The surface that the binder covers on its target, a GFA family protein, consists mostly of loops and the strands beside them, and mixes tryptophans and prolines with charged side chains. The binder, a helical miniprotein of 86 residues, meets it mainly through its third and fourth helices and its C-terminal tail. All structures and binding effects described here are computed from modelled interfaces, not measured.

The target sequence is: MTEKSALTGGCLCGAVRYRCPEPPSPGALCHCTSCRRAAGAHAVAWFTVPDSTLVFTHGQPVIFKSSPPVERSFCARCGTQLTYRNQRWPGEVDITVGSLDEPARVAPTAHIWMQDAAAWDKPGDGLPRHPRSRLDPTA

The starting binder sequence is: NPDVEEVIRLAEEYDKFLTRRQRKEFRRHFRRFVRAYRSGNLTEEDANRFYLAVHDIAERTKNPSEERIRVVHRLMHYLKLLAGHP

A model of the two together, with the target as the first chain:
């Protein structure tokens, strides 16, 4: 993989920086309560890479074990949410699209956990909307 | 379901890389997954079981080709999407 094709990103303050390969596996906009509270946001867009391919090029995030199988990471200095790991799916790491230097390179393909979305949160983007996971029929 | 259809496509592609022993194990899980889907009974736990089986095969594979690595990671990713993201 060339330097030109790699994805880069990091936190707001610059204390934590990362790189990972292209192409990532695009994920979803997650509206679940845990994602909303962890980020302080109405929803969080995620993308996925193999865990072994994510490299922190500056600093290291702090890990919060939000439930027994789940670890979330963030910048200790500025709070930017960076990664999500779940032991149910070893070998993969999810990364916030919002922490990418070029977030347009990775577009989410669906909304998940819409059952937890705020009532005013009505996406207008035409993407499929699932009450829970992608197995749930869309509304 | 387009995500399930992608899993099926990727699973058929991954099958071509497998040894005879790996293929026996893999096809047992793959057939179970497809049967559940075709009968309208596919669950997130079914997707997770298939994910874990694929991950186990990948972990035990020595010196996989770059193409094999790419295919298995995409297969696992789509299975994870079906298994849910709480």
């Amino acid at each position: 993989m060339t330097e030109k094709s790699a994805l880069t990103g990091g936190c707001l303050c610059g204390a934590v920086r990362y790189r990972c390969p292209e192409p990532p596996s695009p994920g979803a906009l997650c509206h679940c309560t845990s994602c909303r509270r962890a980020a302080g946001a109405h929803a969080v867009a995620w993308f996925t890479v193999p865990d072994s391919t994510l490299v922190f090029t500056h600093g290291q995030p702090v890990i919060f074990k939000s439930s027994p199988p789940v670890e979330r990471s963030f910048c200790a200095r500025c709070g930017t949410q960076l990664t999500y790991r779940n032991q149910r799916w070893p070998g993969e790491v999810d990364i916030t699209v919002g922490s990418l230097d070029e977030p347009a390179r990775v577009a989410p393909t669906a909304h998940i956990w819409m059952q937890d979305a705020a009532a005013w949160d009505k996406p207008g983007d035409g993407l499929p909307r699932h009450p829970r996971s992608r197995l749930d029929p869309t509304a | 379901n387009p995500d399930v259809e992608e899993v099926i496509r990727l699973a058929e592609e991954y099958d071509k890389f497998l040894t005879r022993r790996q293929r026996k194990e893999f096809r047992r899980h793959f057939r179970r997954f497809v049967r559940a889907y075709r009968s309208g009974n596919l669950t997130e736990e079914d997707a997770n079981r298939f994910y874990l089986a694929v991950h186990d095969i990948a972990e035990r594979t020595k010196n996989p080709s770059e193409e094999r690595i790419r295919v298995v990671h995409r297969l696992m990713h789509y299975l994870k999407l079906l298994a849910g993201h709480p």

Each variant is built on and compared with the template, the best design up to that point. Mutations are always in the binder.

When N48H is introduced into the starting template, predicted binding improves greatly. The asparagine, in helix 3, only grazes target R88 and W89. Histidine rests against both and hydrogen-bonds to the side chain and backbone of R88, which suggests that a flat, polar ring suits this loop. The variant becomes the template.

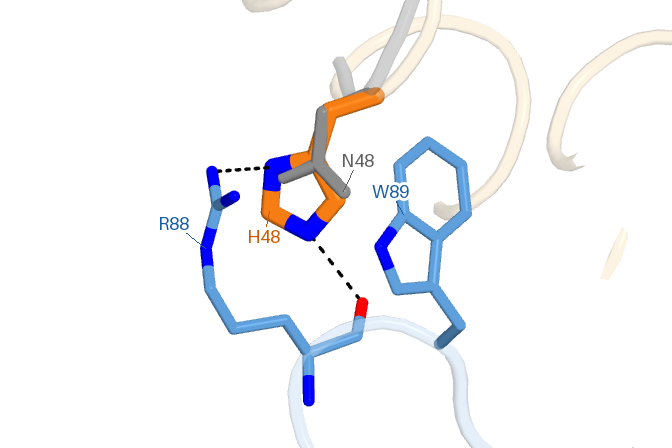
N48H beside target R88 and W89, with the old side chain in gray, the new one in orange and target residues in blue. Only one of the repeated predictions is pictured each time, with dashes for its possible hydrogen bonds; the text counts only contacts that most of the models share.

The L79Y variant is predicted to bind less strongly. Neither side chain at this helix 4 position does more than brush target W89, so the cost may be indirect: binder E44 loses its hydrogen bond to target S133, and binder Y51 its contact with target E92. The leucine stays.

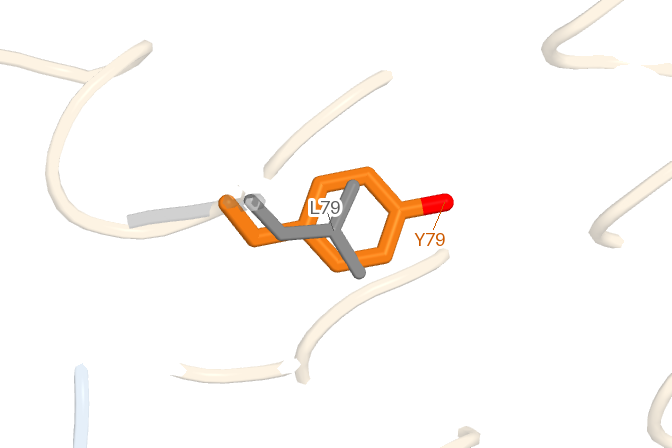
L79Y, with no target residue near enough to be drawn.

The modelled interaction between the target and the Y51A/L81V variant suffers severely. In helix 3, Y51 lies against target W89, P90 and E92 and hydrogen-bonds to the P90 backbone, whereas alanine reaches only W89. In helix 4, valine preserves the contact of L81 with target R134. The lost ring is the likelier cause, although this pair cannot establish that, and neither mutation is kept.

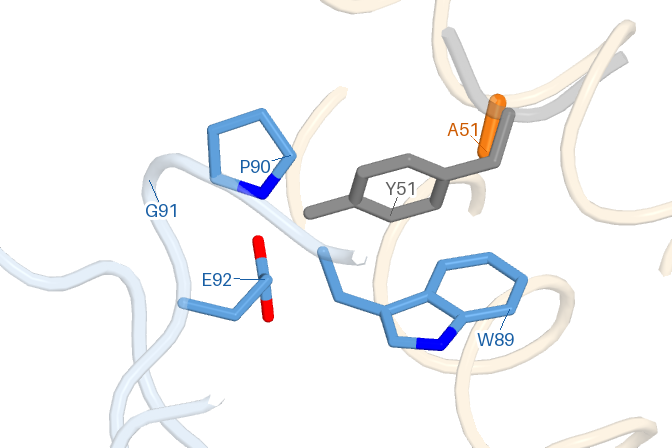
Y51A with target W89, P90, G91 and E92.

Consider V4L/T43M/E45L, which is expected to leave binding about the same. Position 4 in helix 1 and loop position 43 remain at the fringe of target L135. In helix 3, E45L removes a salt bridge to target R88, which therefore appears dispensable in this setting. The template is unchanged.

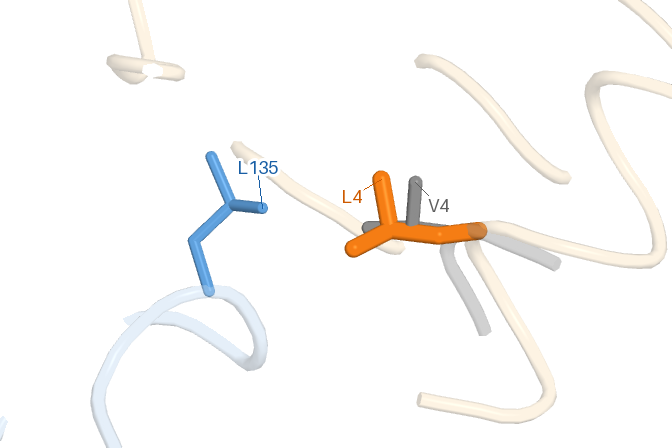
V4L near target L135.

When Y51E is introduced into the template, predicted binding declines sharply. The variant cannot be placed reliably on the target, so its contacts are unknown. Plausibly, glutamate both gives up the broad ring that covers target W89 and P90 and brings a negative charge toward target E92. Tyrosine is retained.

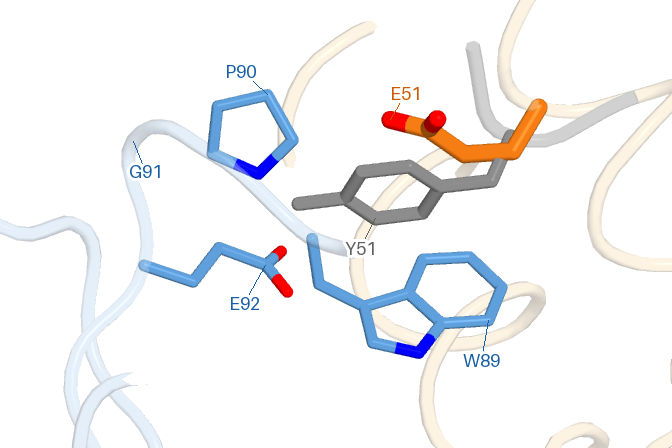
Y51E with target W89, P90, G91 and E92.

The E45G/E66N/L81I variant is predicted to bind about as strongly as the template, and is not adopted. The salt bridge from position 45 to target R88 again disappears without evident cost. Position 66, in helix 4, has no lasting contact with the target in either form, and isoleucine takes over the place of L81 against target R134.

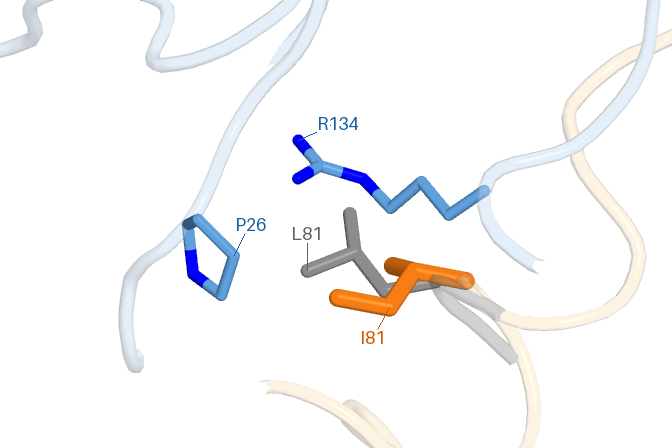
L81I with target P26 and R134.

The computed interaction between the target and the Y51K/H55I/L82R variant suffers heavily. No dependable bound arrangement emerges. In the template, Y51 and its helix 3 neighbour H55 both lean on target P90, while L82 in helix 4 sits against target L135 and forms backbone hydrogen bonds with S133, R134 and L135. Charges at the closely fitted positions 51 and 82 may be hard to accommodate, but the mutations cannot be judged separately, and all are dropped.

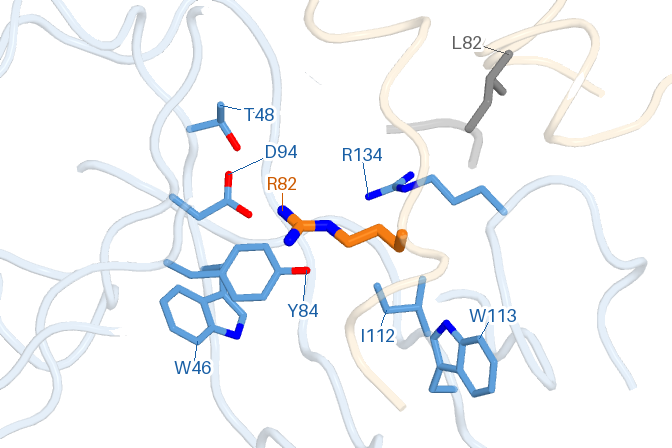
L82R, with the variant laid onto the template's pose, among target residues including W46, D94, W113 and R134.

Consider K80Q/P86L, which is predicted to worsen binding greatly. K80, in helix 4, runs along target W89 and E92 and forms a salt bridge with D94; the neutral glutamine keeps only the W89 contact. The binder's last residue also moves, with proline against target C30, W46 and I112 but leucine against C32 and W113. Either the lost charge or the rearranged tail could be responsible, and the template stands.

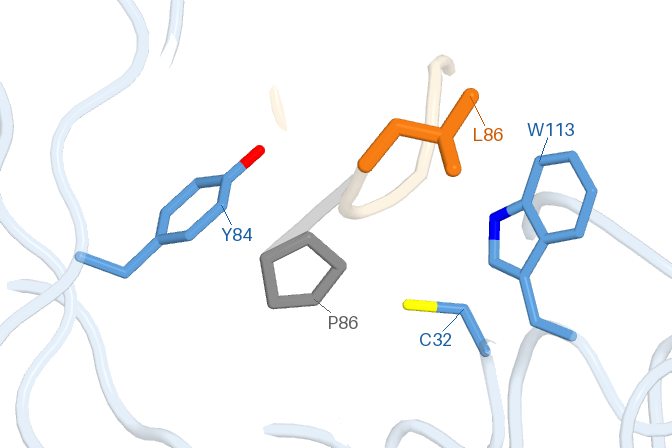
P86L, with the old binder laid onto the new pose, beside target C32, Y84 and W113.

When H85P is introduced, predicted binding holds steady. This tail histidine touches target C32 and W113, and its backbone hydrogen-bonds to Y84, while proline settles against target Y84, N86 and W89. The position seems able to trade one set of contacts for another. The mutation is not carried forward.

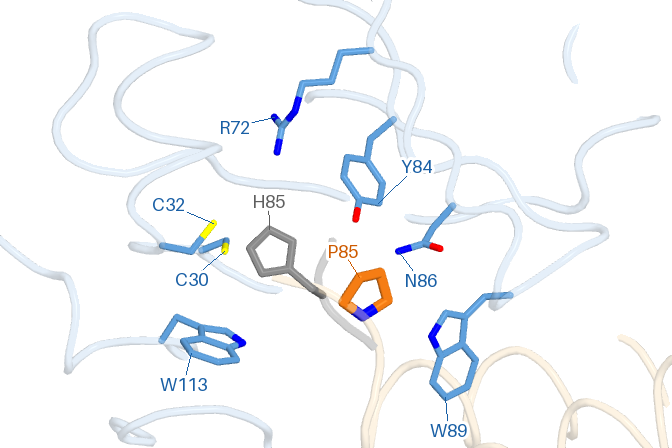
H85P among target residues including C32, Y84, N86, W89 and W113.

The H48L/K80R/L81R variant is expected to bind far less strongly. Leucine at 48 still meets target R88 and W89 but cannot make the histidine's hydrogen bonds. Arginine at 80 preserves the lysine's contacts, including the bridge to target D94. Arginine at 81 gains a hydrogen bond to the target P26 backbone but puts a positive charge beside target R134. Lost hydrogen bonds and repulsion may both contribute, and the variant is set aside.

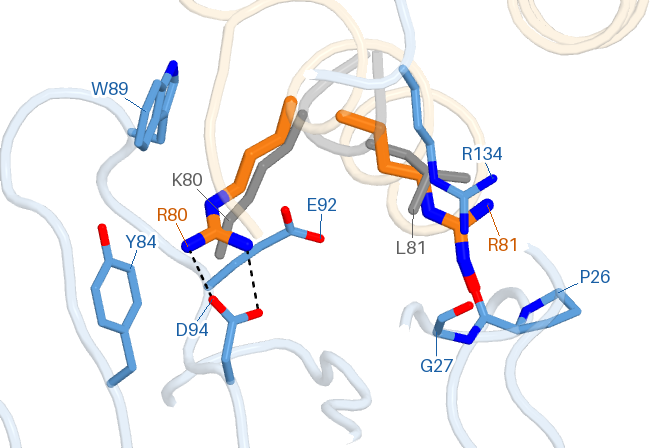
K80R and L81R with target residues including P26, W89, E92, D94 and R134.

The modelled interaction between the target and the H77D variant is essentially unaffected. At this helix 4 position, aspartate stays against target P24 and T48, leaves S25 and approaches the like-charged E92. New hydrogen bonds, from binder Y51 to target E92 and from the binder H85 backbone to target W113, may offset those costs. The template keeps its histidine.

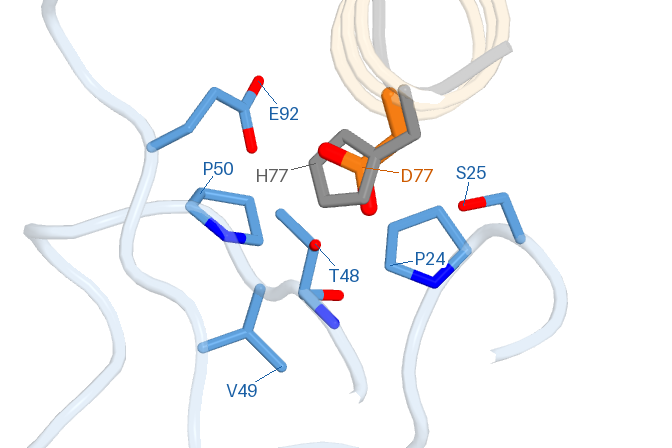
H77D with target residues including P24, S25, T48 and E92.

Consider Y51A alone, which greatly weakens predicted binding. Alanine again retains target W89 but loses P90, E92 and the hydrogen bond to the P90 backbone. This mutation is thus sufficient for a large loss without L81V, presumably because a methyl group cannot span the loop as tyrosine does. It is discarded.

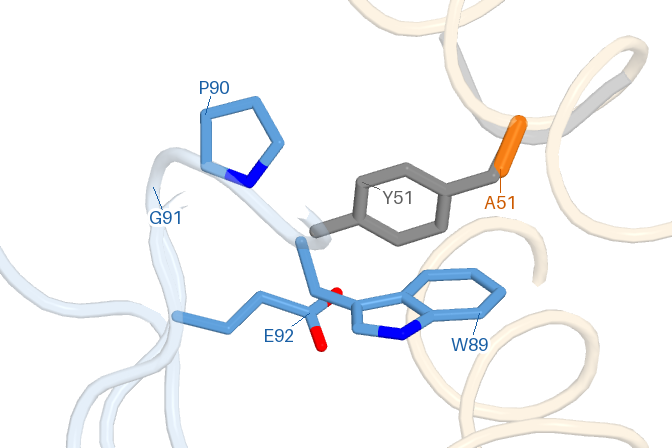
Y51A beside target W89, P90, G91 and E92.

When A47V, F50L and H55Y are introduced together into helix 3, predicted binding improves. Alanine at 47 scarcely reaches target W89, whereas valine fits against both W89 and L135. Tyrosine at 55 extends the contact with target P90 to G91, and position 50 makes no persistent contact before or after. Binder E44 also exchanges its hydrogen bond to target S133 for a salt bridge with R88. Fuller coverage of the loops is a reasonable explanation, though no single mutation can be credited. All three enter the template.

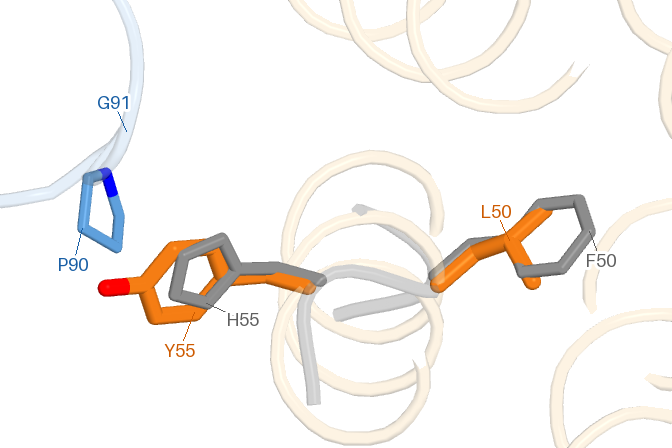
H55Y and F50L with target P90 and G91.

The V4A/L81Q variant is predicted to bind more strongly than this new template. Position 4 has no stable target contact with either side chain. Glutamine at 81 remains against target R134 and adds a hydrogen bond to target S25, although binder H77 parts from target T48 and the binder L82 backbone from target S133. A neutral amide may suit the space between a serine and an arginine, but an indirect effect of V4A cannot be excluded. Both mutations are carried forward.

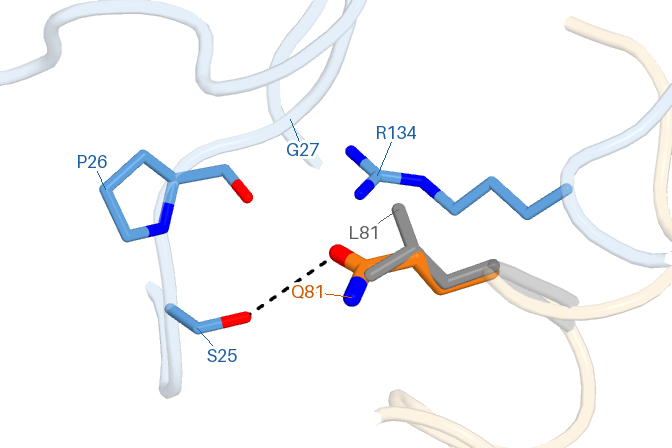
L81Q with target S25, P26, G27 and R134.

The computed interaction between the target and the D3Y/H48N/M76R variant is largely unchanged. In helix 1, D3Y replaces a salt bridge to target R134 with packing against it and a hydrogen bond to target T109. Asparagine at 48 keeps target W89 and the bond to the R88 backbone but releases the R88 side chain. In helix 4, M76R turns a marginal contact into a salt bridge with target E92 and a hydrogen bond to the G91 backbone. Given the earlier advantage of histidine, gains and losses may cancel, or position 48 may matter less in this template. The variant is not adopted.

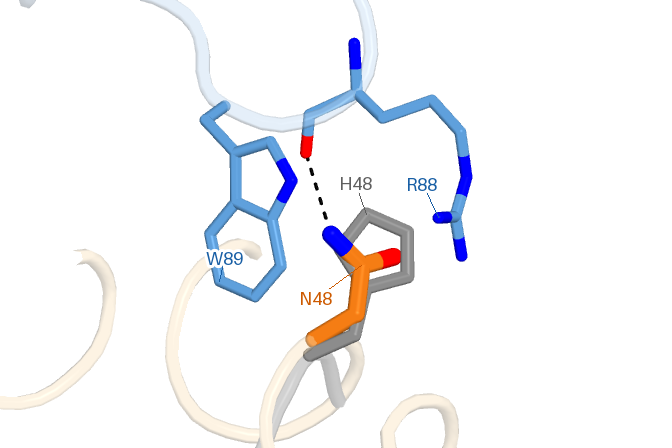
H48N with target R88 and W89.

Consider L42K/L82G, which is expected to worsen binding substantially. Both leucines, one in a loop and one in helix 4, lie against target L135, and neither replacement does. Lysine also sits near the like-charged target R132. Glycine still makes backbone hydrogen bonds, to target S133 and R134, so the loss of nonpolar cover around L135 is a likely cause, perhaps compounded by repulsion or a less stable helix end. Both leucines are retained.

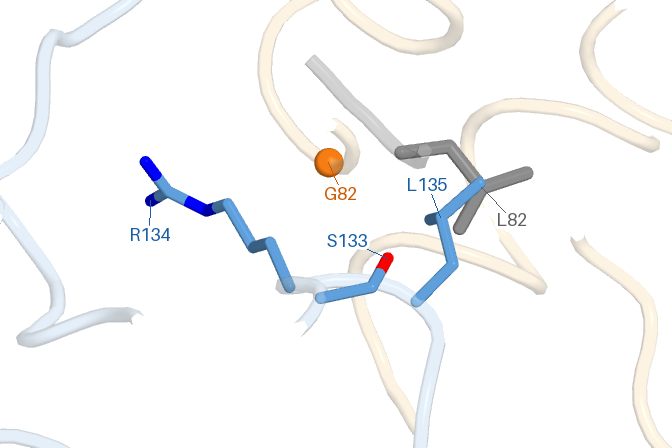
L82G with target S133, R134 and L135.

The best design overall is therefore the template carrying V4A, A47V, N48H, F50L, H55Y and L81Q. Its interface is modelled with confidence, and it is predicted to bind far better than the starting binder.

Its sequence is: NPDAEEVIRLAEEYDKFLTRRQRKEFRRHFRRFVRAYRSGNLTEEDVHRLYLAVYDIAERTKNPSEERIRVVHRLMHYLKQLAGHP

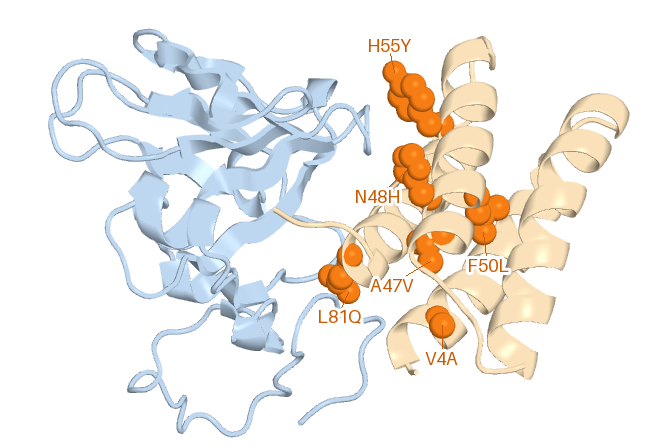
The final complex, with the target in pale blue, the binder in pale orange and side chains that differ from the start as orange spheres.

The predictions favor a binder that covers the target loop from R88 to E92 with rings able to form hydrogen bonds. The clearest evidence is for tyrosine at binder position 51 and histidine at 48, both tested by single mutations. Combined mutations give more tentative support to tyrosine at 55, nonpolar side chains at 42, 47 and 82 around target L135, a positive charge at 80 facing target D94, and a neutral, polar glutamine at 81 between target S25 and R134. Binder positions 45, 77 and 85 tolerate the replacements tried. The predictions disfavor a small or charged residue at 51 and tyrosine at 79 and, less certainly, stripping the leucines from around target L135 or placing positive charges beside target R132 and R134.